Substitutions in a nanobody against a DUF4351 domain-containing protein

Target, a DUF4351 domain-containing protein from Desulfuromonadaceae (possibly one domain of it): MKHLTRFGILRLQFLQSCKPELLQEMQHAGALEDHLVSSQRSAEWELDQLIFAGMEEEEAELFILNEYIMA

Starting binder, a nanobody (VHH) of 118 residues: QVQLQESGGGLVQAGGSLRLSCAASGTDLSDNITGWYRQAPGKERELVAGIFFRGRIWYADSVKSRFTISRDNAKNTVYLQMNSLKPEDTAVYYCAAHDPSPPRKSYWGQGTQVTVSS

Structure prediction before any mutation:
């Protein structure tokens, strides 16, 4: 099993509860794991950029969750 | 050499508006994270508004709905439209461009004073 970090787990949980048809399509296509890993990598990179630009960590995490993970 | 030059600051009465501009040379602002920051006397500099990756925009809660950040790529200029100004908005305003490419570098303007009288 690939290593999922917090953002990857949160993305999976969001798909399970809010986008179950999209989740099933990704599973059927064999694309779910790659989607989750890509999502967490992008989210982690964007979080680092927000902190680099001087945003407080809690605000940056909330921004990533709202704009990226729960999209 | 990268240079950022702010303009548009000044003295304005509460409820008024100002538009800040930040013209850049030596780098394309579209390749940078860009933002407006402010520092009031005795306080730490704070991020007020930013344009981030994929054009995502963030505002501090204290200015949300009153301030608007925008960028004109043809003029390589970023703007801050400040409406409904309050005395609490009094500060030196800085623009910054943050190049995320290694070795990661930040460029700052010299700042422009905004003073809001009641």
């Amino acid at each position: 099993m690939k290593h999922l970090t917090r953002f990857g787990i949160l993305r999976l949980q969001f798909l399970q509860s809010c986008k179950p048809e999209l989740l099933q399509e990704m599973q059927h296509a064999g694309a779910l794991e790659d989607h989750l890993v890509s999502s967490q990598r992008s989210a982690e990179w964007e979080l680092d950029q927000l902190i680099f630009a001087g945003m407080e960590e809690e605000e940056a995490e909330l921004f990533i969750l709202n704009e990226y993970i729960m999209a | 050499q990268v240079q950022l030059q702010e303009s548009g600051g000044g003295l304005v009465q509460a409820g008024g508006s100002l538009r800040l501009s930040c013209a850049a040379s030596g780098t394309d602002l579209s390749d940078n994270i860009t933002g407006w920051y402010r520092q009031a006397p005795g306080k730490e500099r704070e991020l007020v508004a930013g344009i981030f990756f994929r054009g995502r925009i963030w505002y501090a809660d204290s200015v949300k709905s009153r301030f608007t950040i925008s960028r004109d790529n043809a003029k390589n200029t970023v703007y801050l439209q400040m409406n409904s100004l309050k005395p609490e908005d009094t500060a030196v305003y800085y623009c910054a461009a943050h190049d995320p490419s290694p070795p990661r570098k930040s460029y700052w303007g010299q700042g422009t004073q905004v003073t809001v009288s009641s």

The site is mostly helical. It includes the target's nonpolar W45, L50, F52, A53 and F63, its polar Q49 and Y68, its acidic E46, D48, E59 and E67, and G54 and M55 in a loop. At the start, the binder meets it with I33 in CDR1, F52, F53, R56 and W58 in CDR2, H98 and R104 in CDR3, and the framework residues Y37 and L47. Numbering is sequential along each chain and follows no antibody scheme.

All structures here are generated by a model, and the effects on binding are predicted from them, not measured. Each variant is built on and compared with the working design, the best one so far.

1. The prediction for W58Y+H98Y is that binding is sharply down. In the starting binder, W58 lies against target M55 and F63, and H98 against target F52 and A53. The variant cannot be placed reliably on the target, so its contacts are unknown, and either substitution or both could be responsible. Neither is kept.

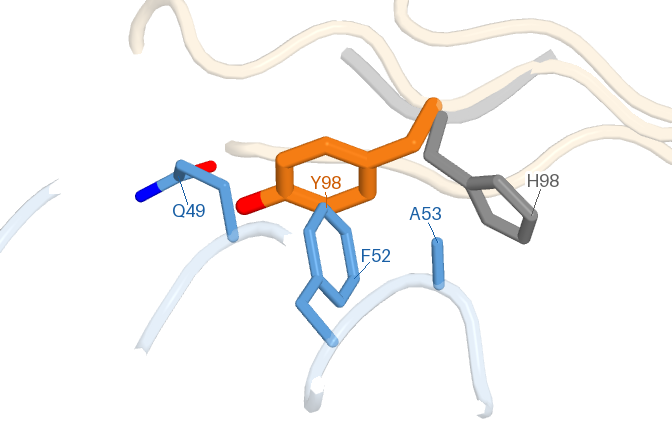
H98Y laid onto the earlier design's pose, with the old side chain in gray, the new one in orange, and target Q49, F52 and A53 in blue. In every panel, a dashed line is a polar contact in that particular model; a bond that most other predictions lack is treated as absent in the text.

2. For T34V, the computed change in binding is essentially none. Valine replaces the hydroxyl of threonine with a methyl group, and neither residue makes a lasting contact with the target from this CDR1 position. The working design retains T34.

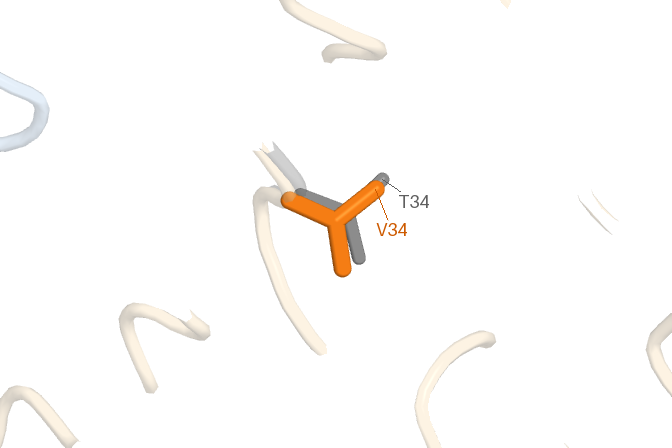
T34V, with no target residue near enough to draw.

3. P100L is probably a neutral change, according to the model. The CDR3 proline only grazes target Q49 and F52, whereas leucine settles against both. The closer contact brings no evident predicted benefit, and the substitution is not carried forward.

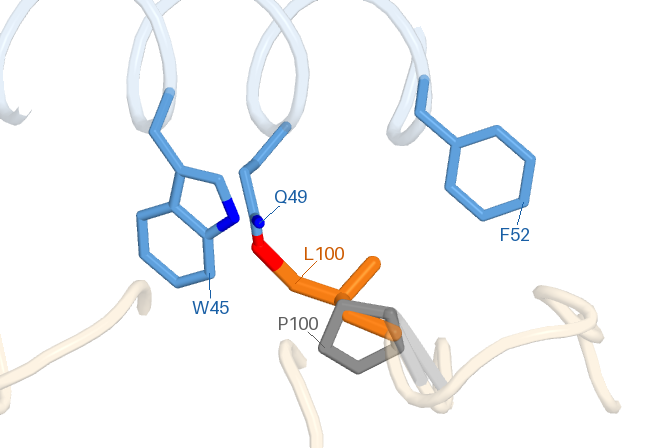
P100L beside target W45, Q49 and F52.

4. With S106Y, the binder is predicted to hold the target far less firmly. S106, in CDR3, makes only glancing contact with target F52, yet the tyrosine variant has no dependable binding pose. One possible reading is that this spot suits a small, neutral side chain and cannot accommodate a ring. Serine stays.

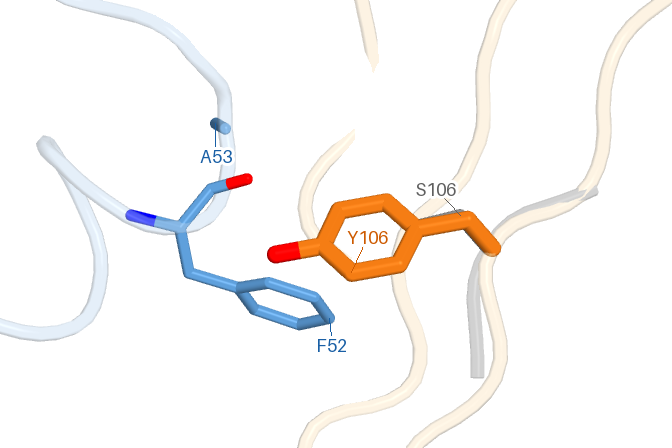
S106Y overlaid on the earlier design's pose, near target F52 and A53.

5. The R56M variant is expected to be about as able to bind as the working design. The CDR2 arginine forms a salt bridge with target E46, rests on F63 and hydrogen-bonds to the backbone of E67. Methionine lies against E46 and F63 without either polar bond, and binder F53 loses contact with E46. Those polar bonds therefore seem dispensable, though the working design keeps R56.

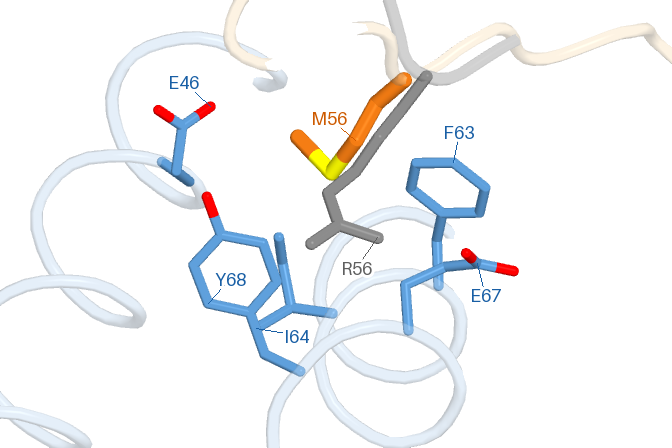
R56M among target E46, F63, I64, E67 and Y68.

6. The call for W58Q is that predicted binding is far down. Tryptophan covers target M55 and F63 with a broad ring system, while the glutamine variant yields no trustworthy pose. A flexible polar amide is presumably a poor partner for this nonpolar patch, and it is not adopted.

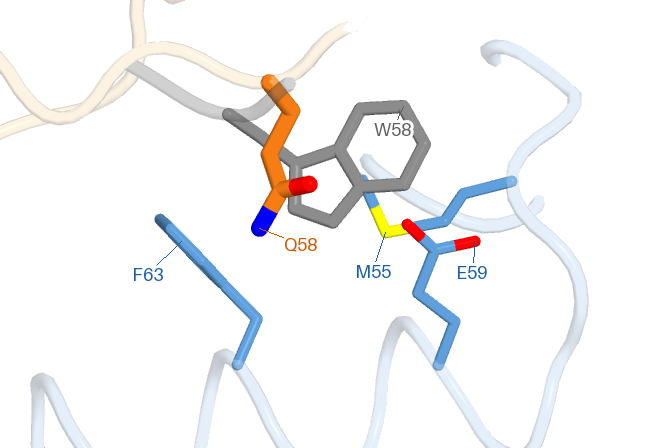
W58Q facing target M55, E59 and F63.

7. For W58R, the computed change in binding is a large decrease. The ring that meets target M55 and F63 is gone, and the model finds no convincing placement for the variant. Although the acidic target E59 is nearby, a positive charge apparently cannot make up for the lost aromatic surface. The working design is unchanged.

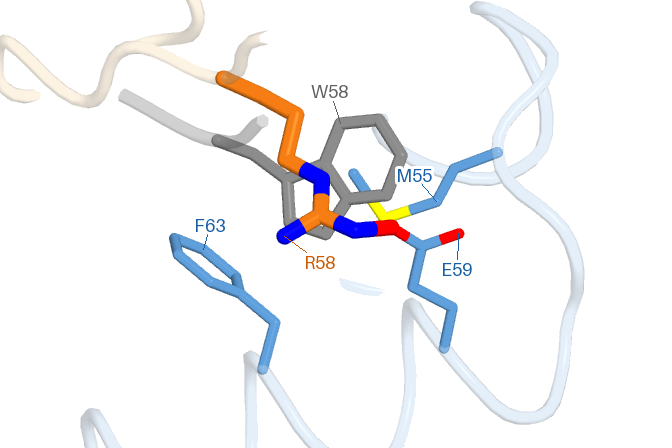
W58R facing target M55, E59 and F63.

8. W58F+P100T is probably a better binder, by the model's estimate. F58 keeps the contacts with target M55 and F63 and adds E59. T100 sits against target Q49, which proline only brushes. Elsewhere, binder I33 gains contact with target A53, binder L47 with target G54, and binder F52 with target F63. The smaller ring may let the surfaces fit more closely, but neither substitution can be credited alone. The pair enters the working design.

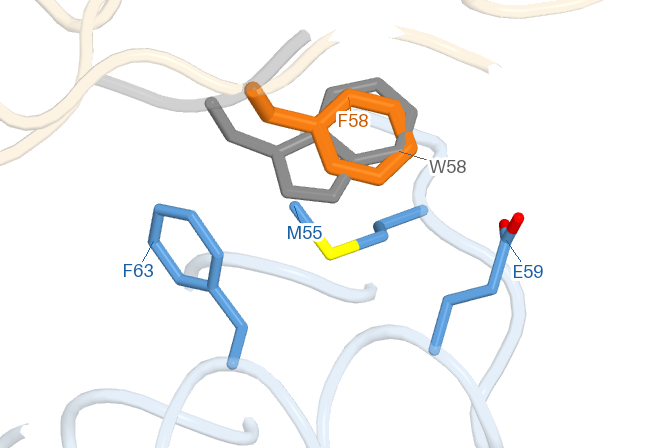
W58F next to target M55, E59 and F63.

9. With I33A, the modelled hold on the target is much weaker. Isoleucine reaches from CDR1 to target Q49 and A53, while alanine makes no consistent contact. Binder L47, F52 and F53 also lose contact with target G54, F63 and Q49, respectively. A salt bridge from binder R56 to target E46 and new T100 contacts with target Q49 and F52, the first a hydrogen bond, do not compensate. The bulk of I33 likely helps seat the wider interface, and it is retained.

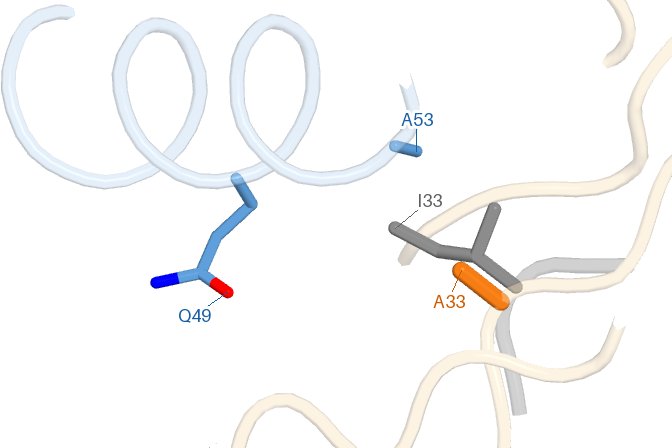
I33A beside target Q49 and A53.

10. The F52V variant is predicted to leave the binder better able to bind. In CDR2, phenylalanine contacts target L50, M55 and F63, and valine keeps L50 and F63. Binder T100 gains target W45, while binder L47 and R56 lose target G54 and E67, respectively. The contacts alone do not explain the gain, though a compact nonpolar side chain may fit this space more easily. V52 joins the working design.

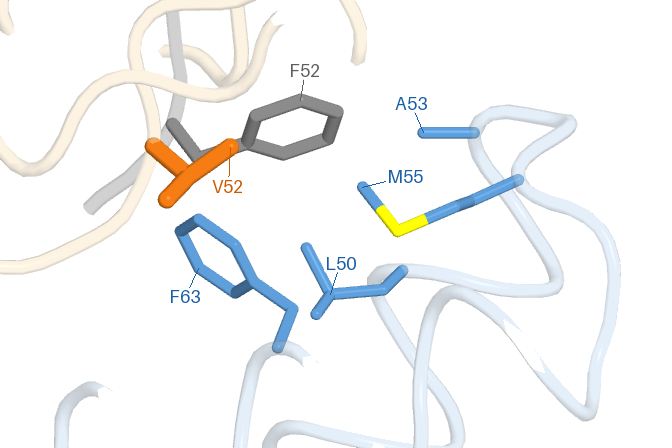
Binder F52V among target L50, A53, M55 and F63.

11. The prediction for F58M is that binding is steeply down. Phenylalanine lies against target M55, E59 and F63. Methionine keeps M55 and F63 but trades E59 for L50, and the binder shifts on the target. Nonpolar character alone seems insufficient here, perhaps because a flat, rigid ring helps fix the orientation. F58 stays.

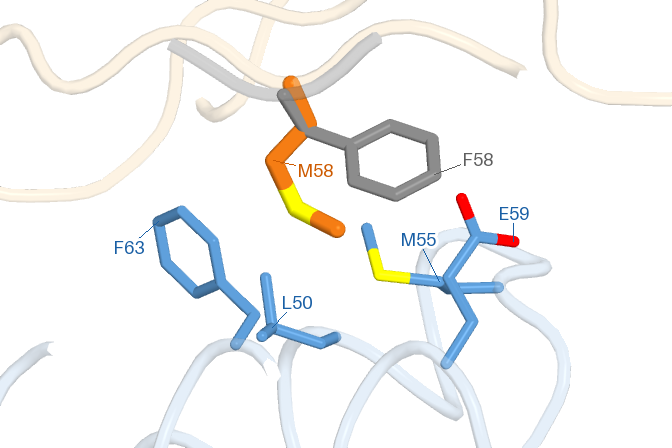
F58M with target L50, M55, E59 and F63.

12. For F58Y, the computed change in binding is negligible. Tyrosine still covers target M55 and F63, though not E59, which supports the idea that the ring matters most. It also casts suspicion on H98Y in variant 1, although the surrounding sequence differs and H98Y is not tested alone. The working design keeps phenylalanine.

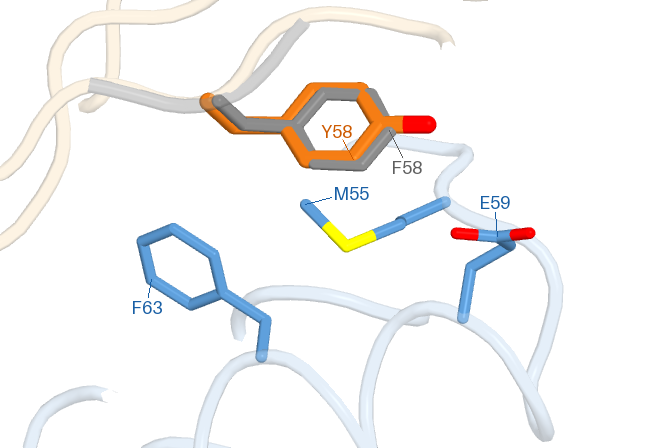
F58Y next to target M55, E59 and F63.

13. D99N is modelled as a probably neutral change. Aspartate and asparagine both just skim target F52 from CDR3. The two are nearly the same shape, so the negative charge itself appears unnecessary. D99 remains in place.

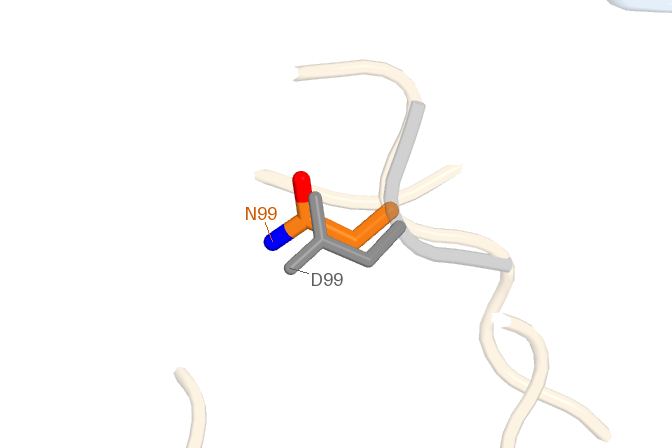
D99N, with no target residue within drawing range.

14. With D99F, the binder is expected to hold the target less firmly. Despite its size, phenylalanine makes only the same faint contact with target F52 as aspartate. The contacts do not account for the loss, which may arise because a short polar residue better supports the shape of CDR3. The substitution is dropped.

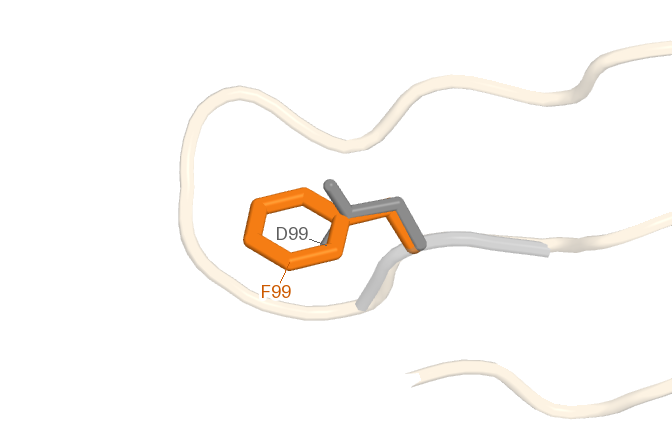
D99F, with no target residue close enough to show.

15. The F58L+D99V variant is predicted to be less able to bind. L58 contacts target M55 and F63 but loses E59, and V99, like aspartate, hardly meets target F52. The decline comes even though binder R54 gains a salt bridge with target E67 and a hydrogen bond to Y68, and binder R56 gains contact with E67. Losing the ring at 58, the short polar residue at 99, or both could explain it. Neither substitution is kept.

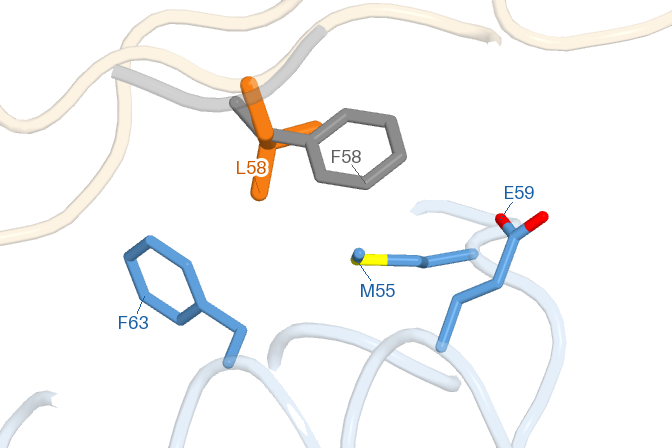
F58L facing target M55, E59 and F63.

16. The call for R56M+S106D is that modelled binding is far down. In the working design, R56 rests on target F63 and S106 grazes target F52, but the variant has no reliable pose to compare. R56M alone is about neutral in variant 5, on an earlier sequence, so that result offers no explanation for this one. The pair is set aside.

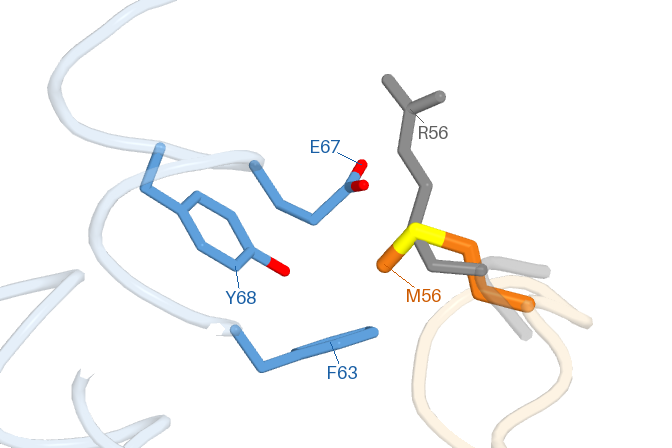
R56M near target F63, E67 and Y68.

17. For D99E, the computed change in binding is a decrease. Glutamate keeps the charge and the faint contact with target F52, and also brushes Q49. Binder T100 loses its contact with target Q49, while binder R56 gains one with target E67. The extra length may disturb the neighboring part of CDR3, suggesting that shape matters more than charge at 99. Aspartate stays.

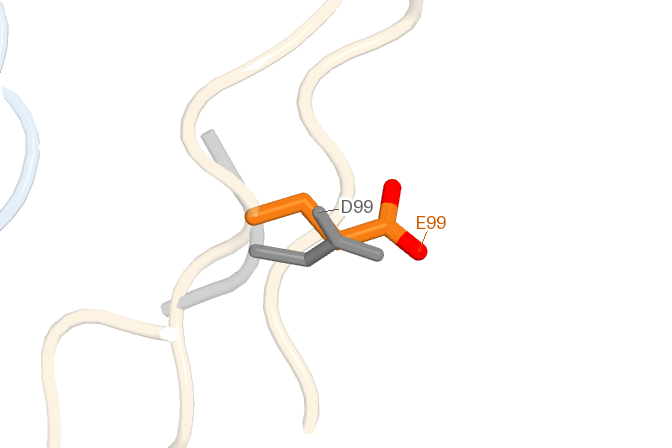
D99E, with no target residue near enough to appear.

18. I57L is probably neutral for predicted binding. Both isomers sit at the margin of target F63, and binder R56 picks up contact with target E67. Moving the side chain's branch point seems to matter little at this CDR2 position, and I57 is retained.

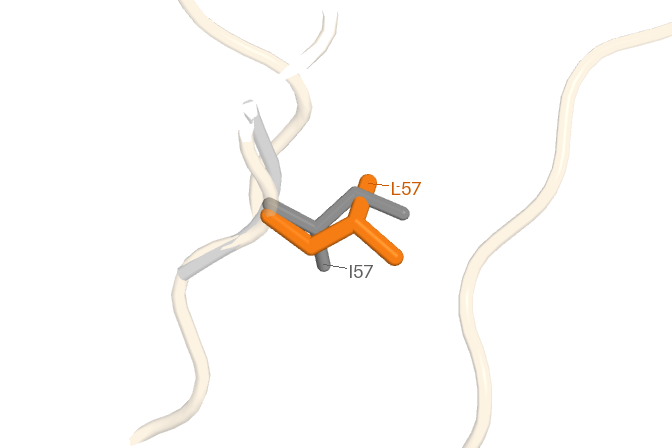
I57L, with no target residue close enough to draw.

19. With S106D, the binder's predicted hold on the target is much weaker. Serine lightly touches target F52, and the aspartate variant cannot be positioned with confidence. This substitution alone could thus account for the loss in variant 16. Since both tyrosine and aspartate fare badly, the position may need to be small and uncharged, though its sparse contacts do not show why. S106 is kept.

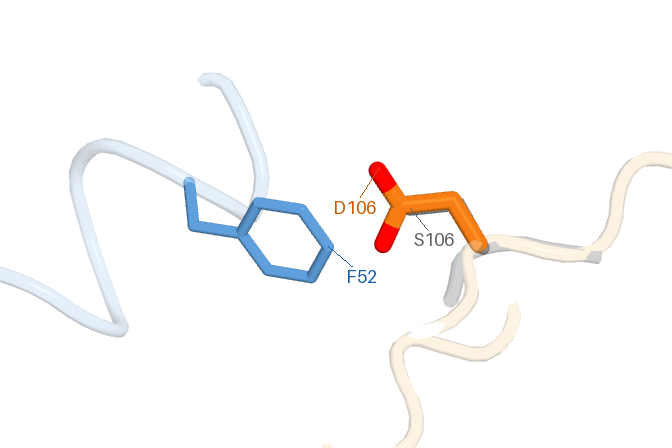
S106D overlaid on the earlier design's pose, beside target F52.

The best design overall is variant 10, which carries F52V+W58F+P100T: QVQLQESGGGLVQAGGSLRLSCAASGTDLSDNITGWYRQAPGKERELVAGIVFRGRIFYADSVKSRFTISRDNAKNTVYLQMNSLKPEDTAVYYCAAHDTSPPRKSYWGQGTQVTVSS

It is predicted to bind far better than the starting design, and its interface is modelled with moderate confidence.

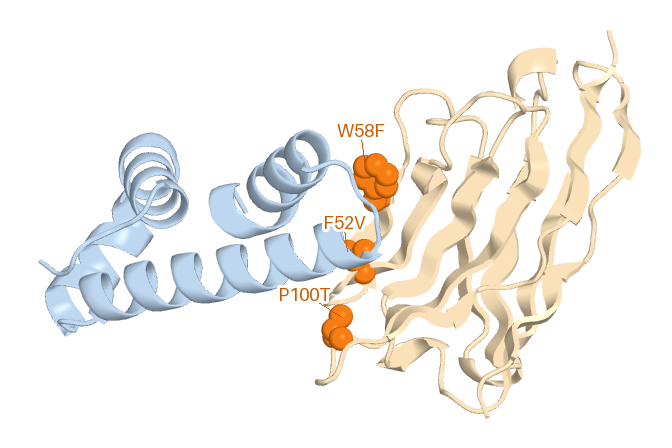
The whole final complex, with the target in pale blue, the binder in pale orange, and side chains that differ from the start as orange spheres.

The predictions favor a binder that covers the target's L50, M55 and F63 with well-fitted nonpolar side chains. Binder position 58 does best with an aromatic ring, phenylalanine and tyrosine being about equal, while position 52 prefers compact valine to phenylalanine. Position 33 appears to need nonpolar bulk, as in isoleucine, against target Q49 and A53. Binder T100 meets target W45 and Q49, though any benefit is seen only together with W58F.

Other binder residues complete the modelled interface without being tested individually. Y37 hydrogen-bonds to the backbone of target A53, L47 meets target M55, F53 covers target W45, E46 and Q49, and H98 lies against target F52 and A53. R54 and R104 form salt bridges with target E46 and D48, respectively.

On the binder, the predictions argue against nonaromatic residues at 58, alanine at 33, and tyrosine or aspartate in place of S106. They favor short, polar aspartate or asparagine at 99 over longer or bulkier residues. Added contacts and salt bridges do not by themselves improve predicted binding, and positions that hardly reach the target can still be costly to change.